Mutations in an antibody Fv designed against FliT

A tryptophan lies at one edge of the helical surface studied here on FliT, a flagellar protein from Gammaproteobacteria. The binder was an antibody Fv, with each chain numbered sequentially. Effects on binding were assessed from predicted complexes, so structures and outcomes alike were computed rather than measured.

Target sequence: MNASTGWEPQIKQFRLLSMEMLELAQAGEWETVTEWEVKRRVLLDELFQAPLPVEFAPLLKDAVEITLANDAQVQELARTEMNKLSDKLRALRQGRRALSAYHDS

Starting design: VH: EVQLVESGGGLVQPGGSLRLSCAASGFIGRFNRMHWVRQAPGKGLEWVAYIMSNGRLADYADSVKGRFTISADTSKNTAYLQMNSLRAEDTAVYYCARDGFPKDPKELRTLAYWGQGTLVTVSS VL: DIQMTQSPSSLSASVGDRVTITCRASQDIYDDLAWYQQKPGKAPKLLIYSASSLPSGVPSRFSGSGSGTDFTLTISSLQPEDFATYYCQQEYRSPYTFGQGTKVEIK

Modelled complex:
């Protein structure tokens, strides 16, 4: 990656992917969240193919801080969604068990 | 090419209601945003609201919160702005606009596509 | 809410002049800023996104710069068709507020 022309746009793209992942999670677009997480991981790997120039360290630090804060929120939203699915599955299993007990009686 | 056509503007009395529509043609991504931006006569642009194209996330300017509701019908590629409790200061040309193509995150949130606008006049 | 302040509110210039318009955000918006051009009776048109990126089809005499809170739109050699009002808009966080506009008049 060209350090003078490539670092700033790539760090910005990393920050924007993280910010958009939070909005996508808030909108319930979990498949797209996963797709963008993969893009973000690929981008991060590309960024570190060469040493980070010192002039871009503050920009990257800001992007990482935003990413960590947003990812914490995405994780909480994911946990809430998993709890909702678990409740629905429990209700369906209880309904199936009740129907089975009726037939066995 | 994306095209946006607004409709539903007109003359309404204070306290009245109108529903604006924005019909889109061309590419519509699941994570695109449809926005309403208004412009009072002789004044600047004012952002009003957005909705995600799947209809599940929206936000509003403080000046319209509680009075306006944005919604989307993905089967018709159409967004709506329900405007209730209208006031004289809501008089404006209302534009719908759409953020850029979502393949490149750098183009997100930028209003790349605009409709022609529809005039709403709130007057006694 | 993030307030966007443009300067000047209006200006007059001659064809061929270099024109600069500034936009200041009330808080750090990184480079999440767009510029729009609006001609009378028309919808706005995107000129610049991400503070400095030029969309396809926009003439190269338009350029944007800045980051953080201070941004500039530059027209390197003003043309007669550049008579318009120019708006900045922050793209960082809703509500996605606009500046109040800068009217550019050709002498």
């Amino acid at each position: 990656m060209n350090a003078s022309t490539g670092w700033e746009p790539q760090i910005k793209q990393f920050r924007l992917l993280s910010m958009e992942m939070l909005e996508l999670a808030q909108a319930g677009e979990w498949e797209t969240v996963t797709e963008w997480e993969v893009k973000r991981r690929v981008l991060l790997d590309e960024l570190f193919q060469a040493p980070l120039p010192v002039e871009f360290a503050p920009l990257l630090k800001d992007a990482v801080e935003i990413t960590l804060a947003n990812d914490a929120q995405v994780q909480e939203l994911a946990r809430t969604e998993m709890n909702k699915l678990s409740d629905k599955l429990r209700a369906l299993r209880q309904g199936r068990r009740a129907l089975s007990a009726y037939h066995d009686s | 090419e994306v095209q946006l056509v607004e409709s539903g503007g007109g003359l309404v009395q204070p306290g009245g209601s109108l529903r604006l529509s924005c019909a889109a043609s061309g590419f519509i991504g699941r994570f695109n945003r449809m926005h309403w931006v208004r412009q009072a006569p002789g004044k600047g642009l004012e952002w009003v609201a957005y909705i995600m194209s799947n209809g599940r996330l929206a936000d509003y300017a403080d000046s319209v919160k509680g009075r306006f509701t944005i919604s989307a019908d993905t089967s018709k590629n159409t967004a709506y702005l329900q405007m209730n409790s209208l006031r004289a200061e809501d008089t404006a040309v209302y534009y719908c606009a759409r953020d850029g193509f979502p393949k490149d995150p750098k183009e997100l949130r930028t209003l790349a596509y605009w409709g022609q606008g529809t005039l709403v006049t709130v007057s006694s | 809410d993030i307030q966007m302040t443009q300067s000047p509110s209006s200006l007059s210039a001659s064809v061929g002049d270099r024109v600069t318009i500034t936009c200041r955000a009330s808080q750090d918006i990184y480079d999440d800023l767009a510029w729009y051009q609006q001609k009378p009776g028309k919808a706005p048109k995107l000129l610049i996104y991400s503070a400095s990126s030029l969309p396809s089809g926009v003439p190269s005499r338009f350029s944007g710069s800045g980051s953080g809170t201070d941004f500039t739109l530059t027209i390197s050699s003003l043309q007669p068709e550049d008579f318009a009002t120019y708006y900045c808009q922050q793209e960082y966080r809703s509500p996605y507020t606009f500046g109040q506009g800068t009217k550019v008049e050709i002498k």

In the starting model, the heavy chain covered that tryptophan, Trp36, along with the target's Leu24, Ala27 and Glu29. Heavy-chain Arg33 and Arg109 formed salt bridges with target Glu20 and Glu23. The light chain faced a basic patch formed by target Lys12 and Arg15, with the acidic Asp62 nearby. Each trial was built on the running best and compared with it.

In trial 1, following light-chain Tyr30→Arg, the complex was predicted to be more stable. This CDR-L1 tyrosine had rested against target Arg15, Asp62 and Ile66. Arginine gave up Ile66 but stayed against Arg15 and formed a salt bridge with Asp62, which probably outweighed the lost packing. The variant became the running best.

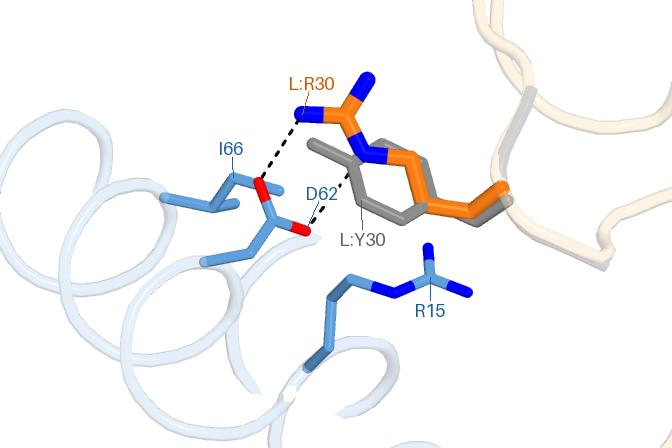
Light-chain Tyr30→Arg, with the old side chain in gray, the new one in orange, and target Arg15, Asp62 and Ile66 in blue. Only one of the repeated predictions is pictured each time, with dashes for its possible hydrogen bonds; some don't hold up in repeat predictions, and the text doesn't count them.

For the light-chain Asp32→Ala variant in trial 2, predicted affinity declined sharply. The CDR-L1 aspartate had formed salt bridges with target Lys12 and Arg15, whereas alanine made no persistent contact. The hydrogen bond from light-chain Ser50 to Lys12 also disappeared. The basic patch appeared to need this acidic partner, and Asp32 was retained.

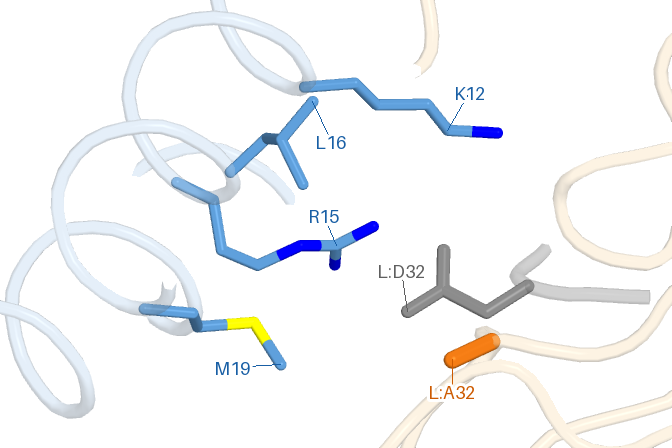
Light-chain Asp32→Ala with target Lys12, Arg15, Leu16 and Met19.

With light-chain Arg30→Glu in trial 3, the modelled binder held the target far less firmly. Glutamate still lay against target Arg15, but it put a negative charge beside Asp62 where there had been a salt bridge. Together with trial 1, this suggested that Asp62 set the charge preference here, despite the neighbouring Arg15. Arg30 stayed.

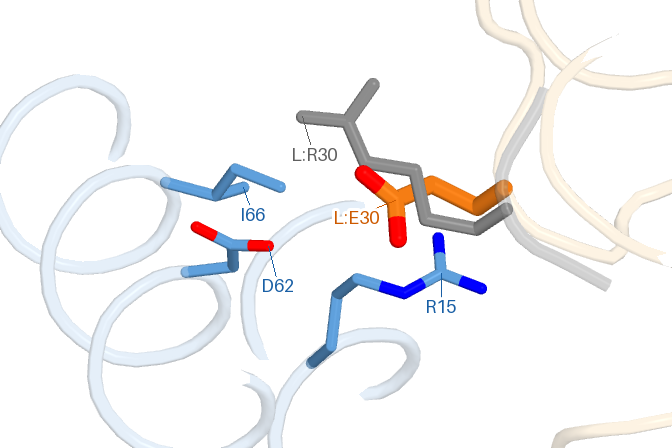
Light-chain Arg30→Glu with target Arg15, Asp62 and Ile66.

In trial 4, heavy-chain Phe31→Ile/Pro102→Gly raised predicted affinity. Phe31 in CDR-H1 had touched the target in the starting model but no longer did so consistently, whereas isoleucine packed against target Leu24 and Glu29. Neither residue at CDR-H3 position 102 made a lasting contact, yet the adjacent Phe101 now reached target Trp36. A better fit of the branched side chain or a more flexible loop could have been responsible, and both mutations were carried forward.

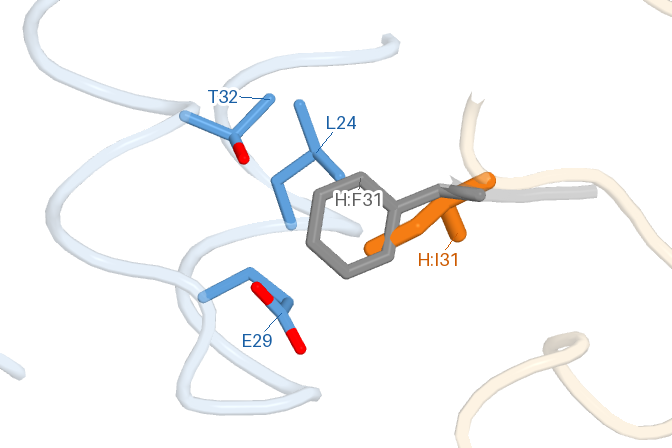
Heavy-chain Phe31→Ile with target Leu24, Glu29 and Thr32.

Relative to the running best, heavy-chain Arg109→Lys with light-chain Asp32→Glu, in trial 5, was predicted to bind far worse. Arg109 in CDR-H3 had bridged target Glu20 and Glu23 and packed against Met19; lysine engaged only Glu20. The longer glutamate lost the salt bridges to target Lys12 and Arg15 and merely grazed Leu16 and Met19. Both mutations preserved charge, so side-chain geometry probably mattered, although their effects could not be separated. Neither was kept.

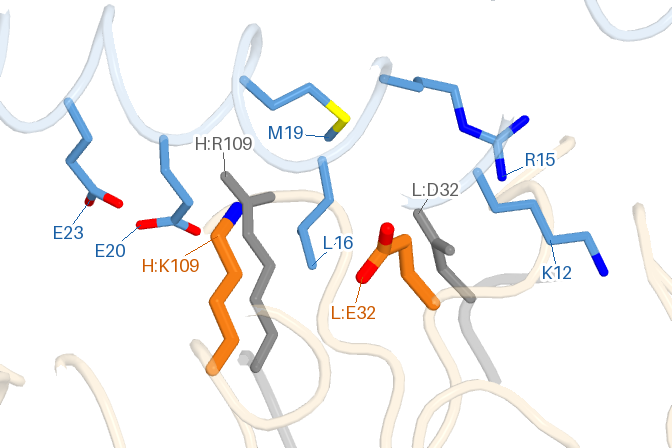
Heavy-chain Arg109→Lys and light-chain Asp32→Glu with target Lys12, Arg15, Leu16, Met19, Glu20 and Glu23.

Following light-chain Tyr96→Trp in trial 6, the modelled complex was about equally stable. The CDR-L3 tyrosine had donated a hydrogen bond to target Glu23, and tryptophan found no regular partner. That bond seemed dispensable, perhaps because heavy-chain residues also engaged Glu23. The running best was unchanged.

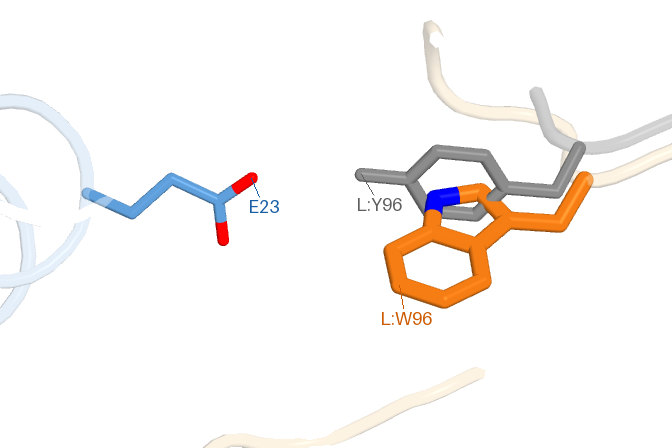
Light-chain Tyr96→Trp with target Glu23.

For the heavy-chain Ile31→Val/Leu57→Gln variant in trial 7, computed affinity declined. Valine kept the contacts of isoleucine with target Leu24 and Glu29. In CDR-H2, Leu57 had lain across target Glu23, Gln26 and Ala27, while the polar glutamine touched only Ala27. Reduced nonpolar packing was a plausible cause, but neither mutation was tested alone, and the pair was dropped.

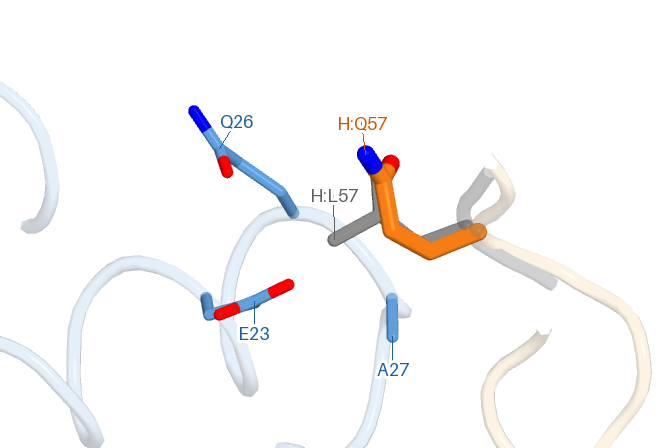
Heavy-chain Leu57→Gln with target Glu23, Gln26 and Ala27.

With heavy-chain Phe101→Leu in trial 8, the binder was predicted to hold the target about as firmly. The CDR-H3 phenylalanine had packed against target Trp36, a contact that leucine did not maintain. This aromatic pairing therefore seemed to contribute little, making it a less likely explanation for trial 4. Phe101 remained.

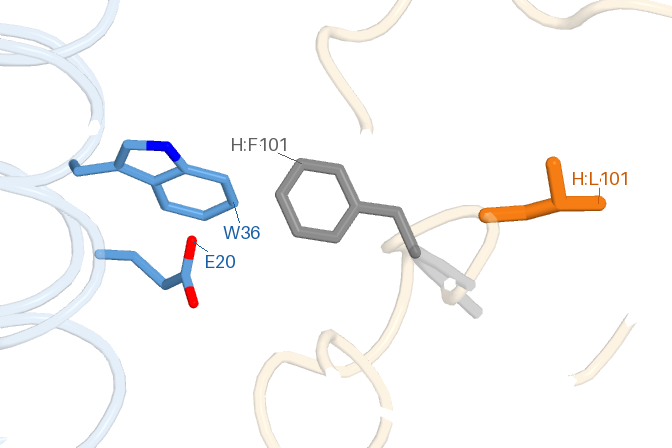
Heavy-chain Phe101→Leu with target Glu20 and Trp36.

In trial 9, heavy-chain Pro105→His lowered predicted affinity. The CDR-H3 proline had sat against target Gln13, which histidine only brushed. Further away, heavy-chain Ile31, Tyr50 and Leu57 lost their respective contacts with target Leu24, Glu23 and Gln26. Replacing the compact, rigid proline may have altered how the heavy chain was seated, and the mutation was discarded.

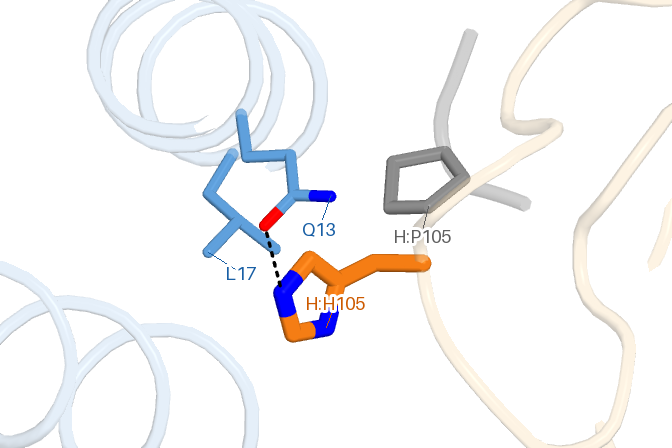
Heavy-chain Pro105→His with target Gln13 and Leu17.

In trial 10, heavy-chain Arg109→Tyr with light-chain Asp31→Tyr was expected to bind worse than the running best. Tyr109 touched target Leu16 but could not replace the salt bridges to Glu20 and Glu23. In CDR-L1, Tyr31 exchanged salt bridges with target Lys12 and Arg15 for packing against those residues and Leu59. The binder also shifted on the target. Aromatic packing apparently did not compensate for the combined loss of charge pairing, and neither mutation was adopted.

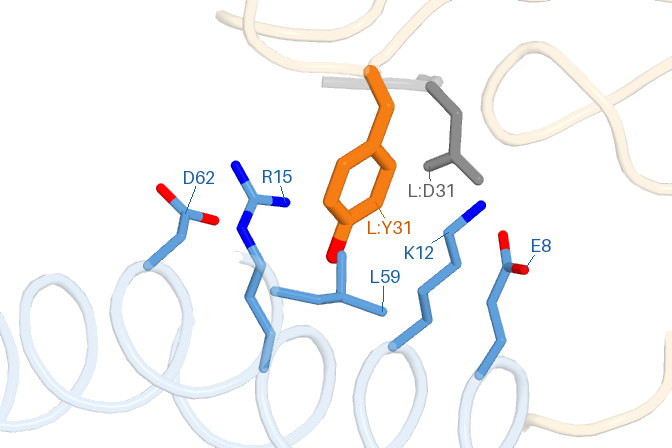
Light-chain Asp31→Tyr with target Glu8, Lys12, Arg15, Leu59 and Asp62.

Following heavy-chain Arg30→His in trial 11, the predicted stability of the complex was essentially unchanged. In the running best, this CDR-H1 arginine formed a salt bridge with target Glu35, while histidine made no sustained contact. The bridge probably added little, as is common for ion pairs at the rim of an interface. The histidine was not carried forward.

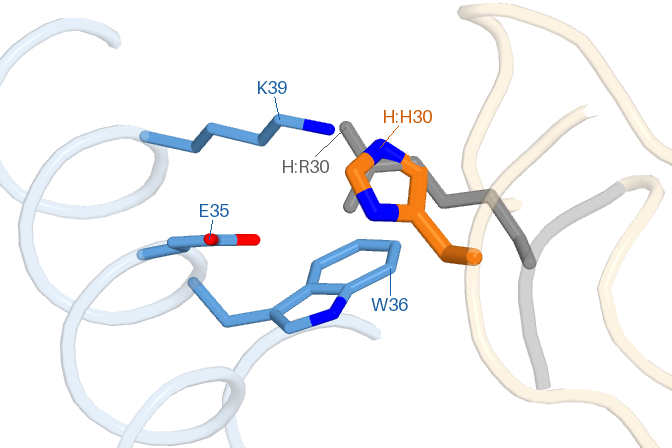
Heavy-chain Arg30→His with target Glu35, Trp36 and Lys39.

For the light-chain Ser50→Thr variant in trial 12, predicted affinity held steady. The CDR-L2 serine had hydrogen-bonded to target Lys12, whereas threonine only skimmed Lys12 and Leu16. Light-chain Asp32 also lost its bridge to Lys12, though it kept Arg15. Added packing, including heavy-chain Met52 against target Glu23, may have offset these losses. Ser50 stayed.

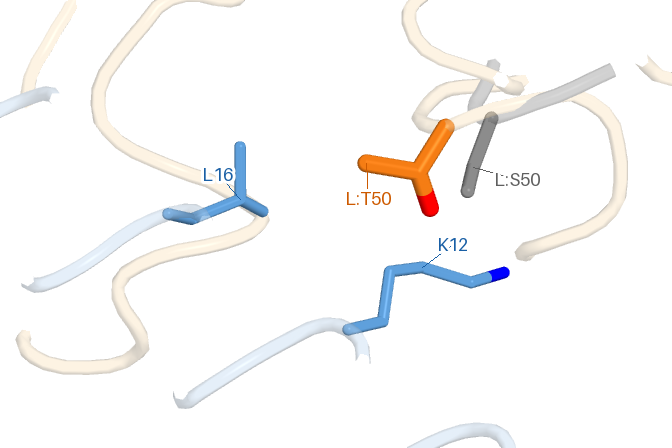
Light-chain Ser50→Thr with target Lys12 and Leu16.

With heavy-chain Arg109→Asn and light-chain Tyr96→Ala in trial 13, the binder was predicted to hold the target far less firmly. The variant could not be placed reliably on the target, so its contacts were unknown. Both original residues had engaged target Glu23, and Arg109 had also bridged Glu20. Short, neutral replacements presumably served this acidic patch poorly, and the pair was rejected.

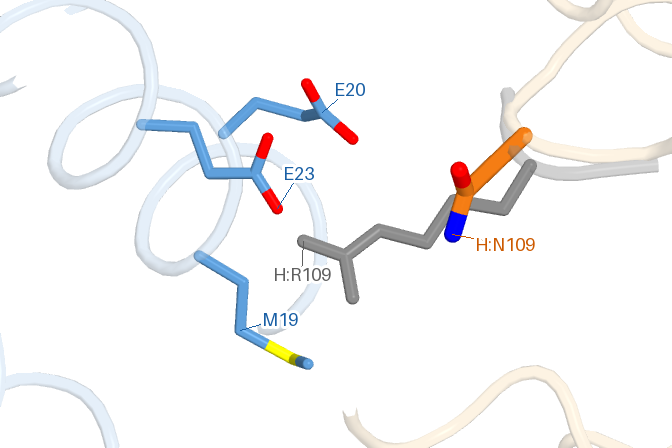
Heavy-chain Arg109→Asn, laid onto the earlier design's pose, with target Met19, Glu20 and Glu23.

In trial 14, light-chain Tyr96→His left computed affinity about the same. Like tryptophan, histidine gave up the hydrogen bond to target Glu23 without forming a stable contact of its own. The position thus tolerated other aromatic rings, though neither offered a gain over the tyrosine, which was retained.

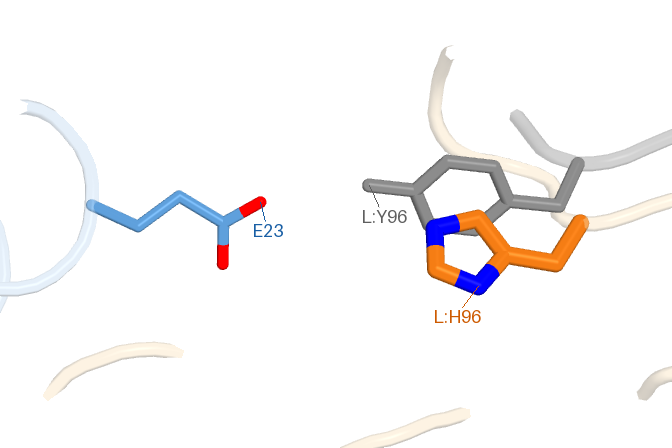
Light-chain Tyr96→His with target Glu23.

Relative to the running best, heavy-chain Tyr50→Leu in trial 15 was predicted to bind worse. This CDR-H2 tyrosine had also hydrogen-bonded to target Glu23, which leucine could not do. Heavy-chain Leu57 lost its packing against Glu23 as well. The ring may therefore have supported its neighbours besides presenting a hydroxyl, and Tyr50 was kept.

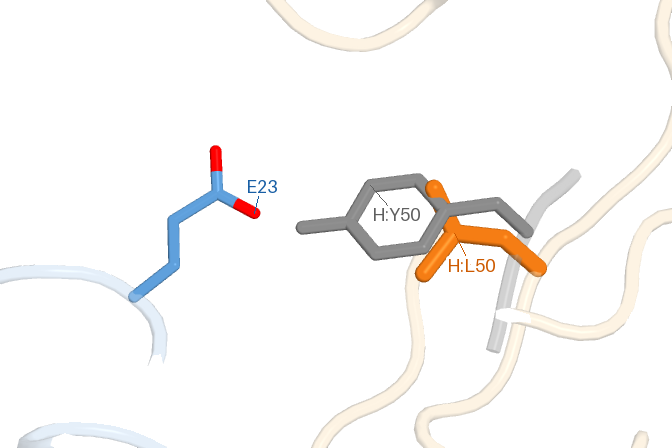
Heavy-chain Tyr50→Leu with target Glu23.

Following light-chain Ser50→Tyr in trial 16, the modelled complex was about as stable as before. The ring packed against target Lys12 and Leu16 in place of the serine's hydrogen bond, while heavy-chain Leu108 exchanged target Leu16 for Trp36. There was evidently room for an aromatic side chain, but gains and losses seemed to cancel. The running best stood.

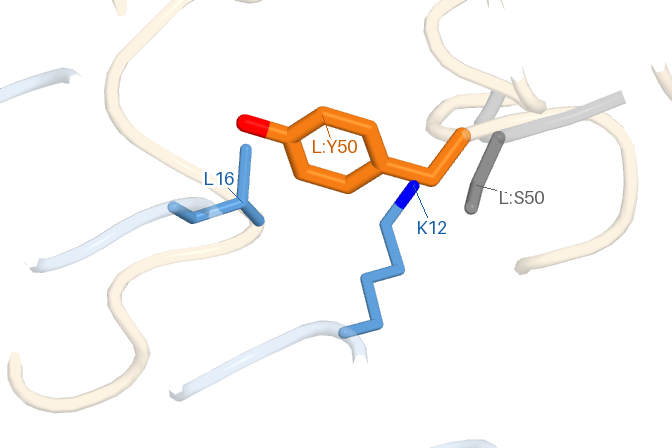
Light-chain Ser50→Tyr with target Lys12 and Leu16.

For the variant combining heavy-chain Arg30→Gly with light-chain Ser50→Phe in trial 17, predicted affinity improved. Glycine gave up the salt bridge to target Glu35, and phenylalanine replaced the hydrogen bond to target Lys12 with packing against Lys12 and Leu16. Heavy-chain Pro105 gained target Leu16 as Leu108 moved from it to Trp36, and light-chain Asp31 lost its bridge to target Arg15. Similar contact changes had been neutral in trials 11 and 16, so the contacts did not fully explain the gain or assign it to either mutation. Both were carried forward.

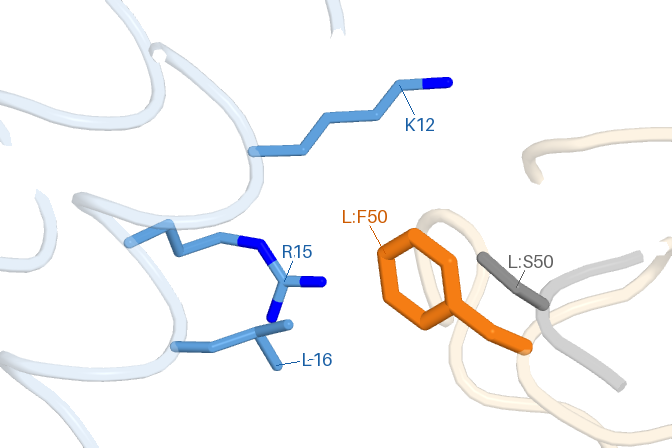
Light-chain Ser50→Phe with target Lys12, Arg15 and Leu16.

With heavy-chain Leu108→Tyr and light-chain Tyr96→Gly in trial 18, the modelled binder held the target far less firmly. Leu108 in CDR-H3 had packed against target Glu20 and Trp36, and the bulkier tyrosine settled against neither. Glycine removed the hydrogen bond to target Glu23 and, unlike tryptophan or histidine, left no ring in its place. A poor fit at one position, a cavity at the other, or both could have been responsible. The pair was discarded.

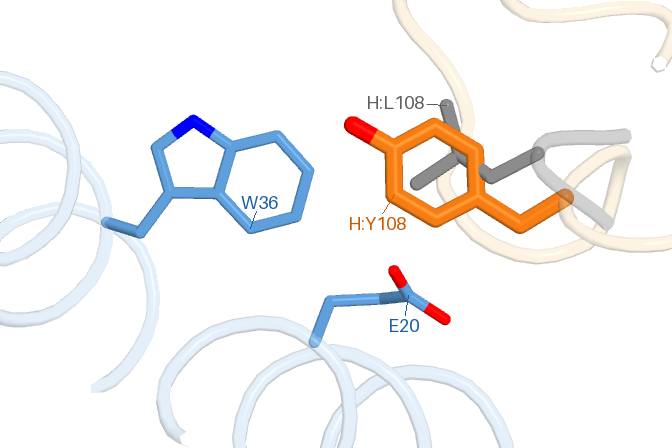
Heavy-chain Leu108→Tyr with target Glu20 and Trp36.

The best design overall was that of trial 17, carrying heavy-chain Arg30→Gly/Phe31→Ile/Pro102→Gly and light-chain Tyr30→Arg/Ser50→Phe. It was predicted to bind far better than the starting design, with a confidently modelled interface.

Final design: VH: EVQLVESGGGLVQPGGSLRLSCAASGFIGGINRMHWVRQAPGKGLEWVAYIMSNGRLADYADSVKGRFTISADTSKNTAYLQMNSLRAEDTAVYYCARDGFGKDPKELRTLAYWGQGTLVTVSS VL: DIQMTQSPSSLSASVGDRVTITCRASQDIRDDLAWYQQKPGKAPKLLIYFASSLPSGVPSRFSGSGSGTDFTLTISSLQPEDFATYYCQQEYRSPYTFGQGTKVEIK

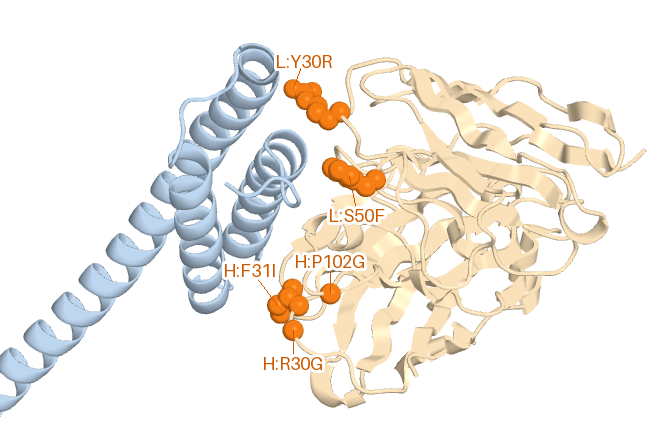
The whole final complex, with the target in pale blue, the binder in pale orange, and side chains that differ from the start as orange spheres.

Overall, the predictions favored a binder that matched the target's charges locally. The clearest preferences were for aspartate at light-chain 32, facing target Arg15, and arginine at light-chain 30, facing target Asp62. Target Glu20 and Glu23 were met by heavy-chain Arg33 and Arg109, with a hydrogen bond to Glu23 from heavy-chain Tyr50. Arg33 was never varied, and every replacement of Arg109 fared worse, although always alongside another mutation.

Around these charges, the favored design placed nonpolar side chains: heavy-chain Ile31 on target Leu24, Leu57 on Gln26 and Ala27, Pro105 on Gln13, and Leu108 on Trp36, with light-chain Phe50 over target Lys12 and Leu16. Heavy-chain 30 and 101 and light-chain 50 tolerated substitution, as did light-chain 96 when it kept a ring. The predictions argued against placing an acid beside target Asp62, removing the acid that faced Arg15, or replacing heavy-chain Pro105 with histidine or Tyr50 with leucine, and they cautioned against assuming that a side chain of the same charge would preserve a salt bridge.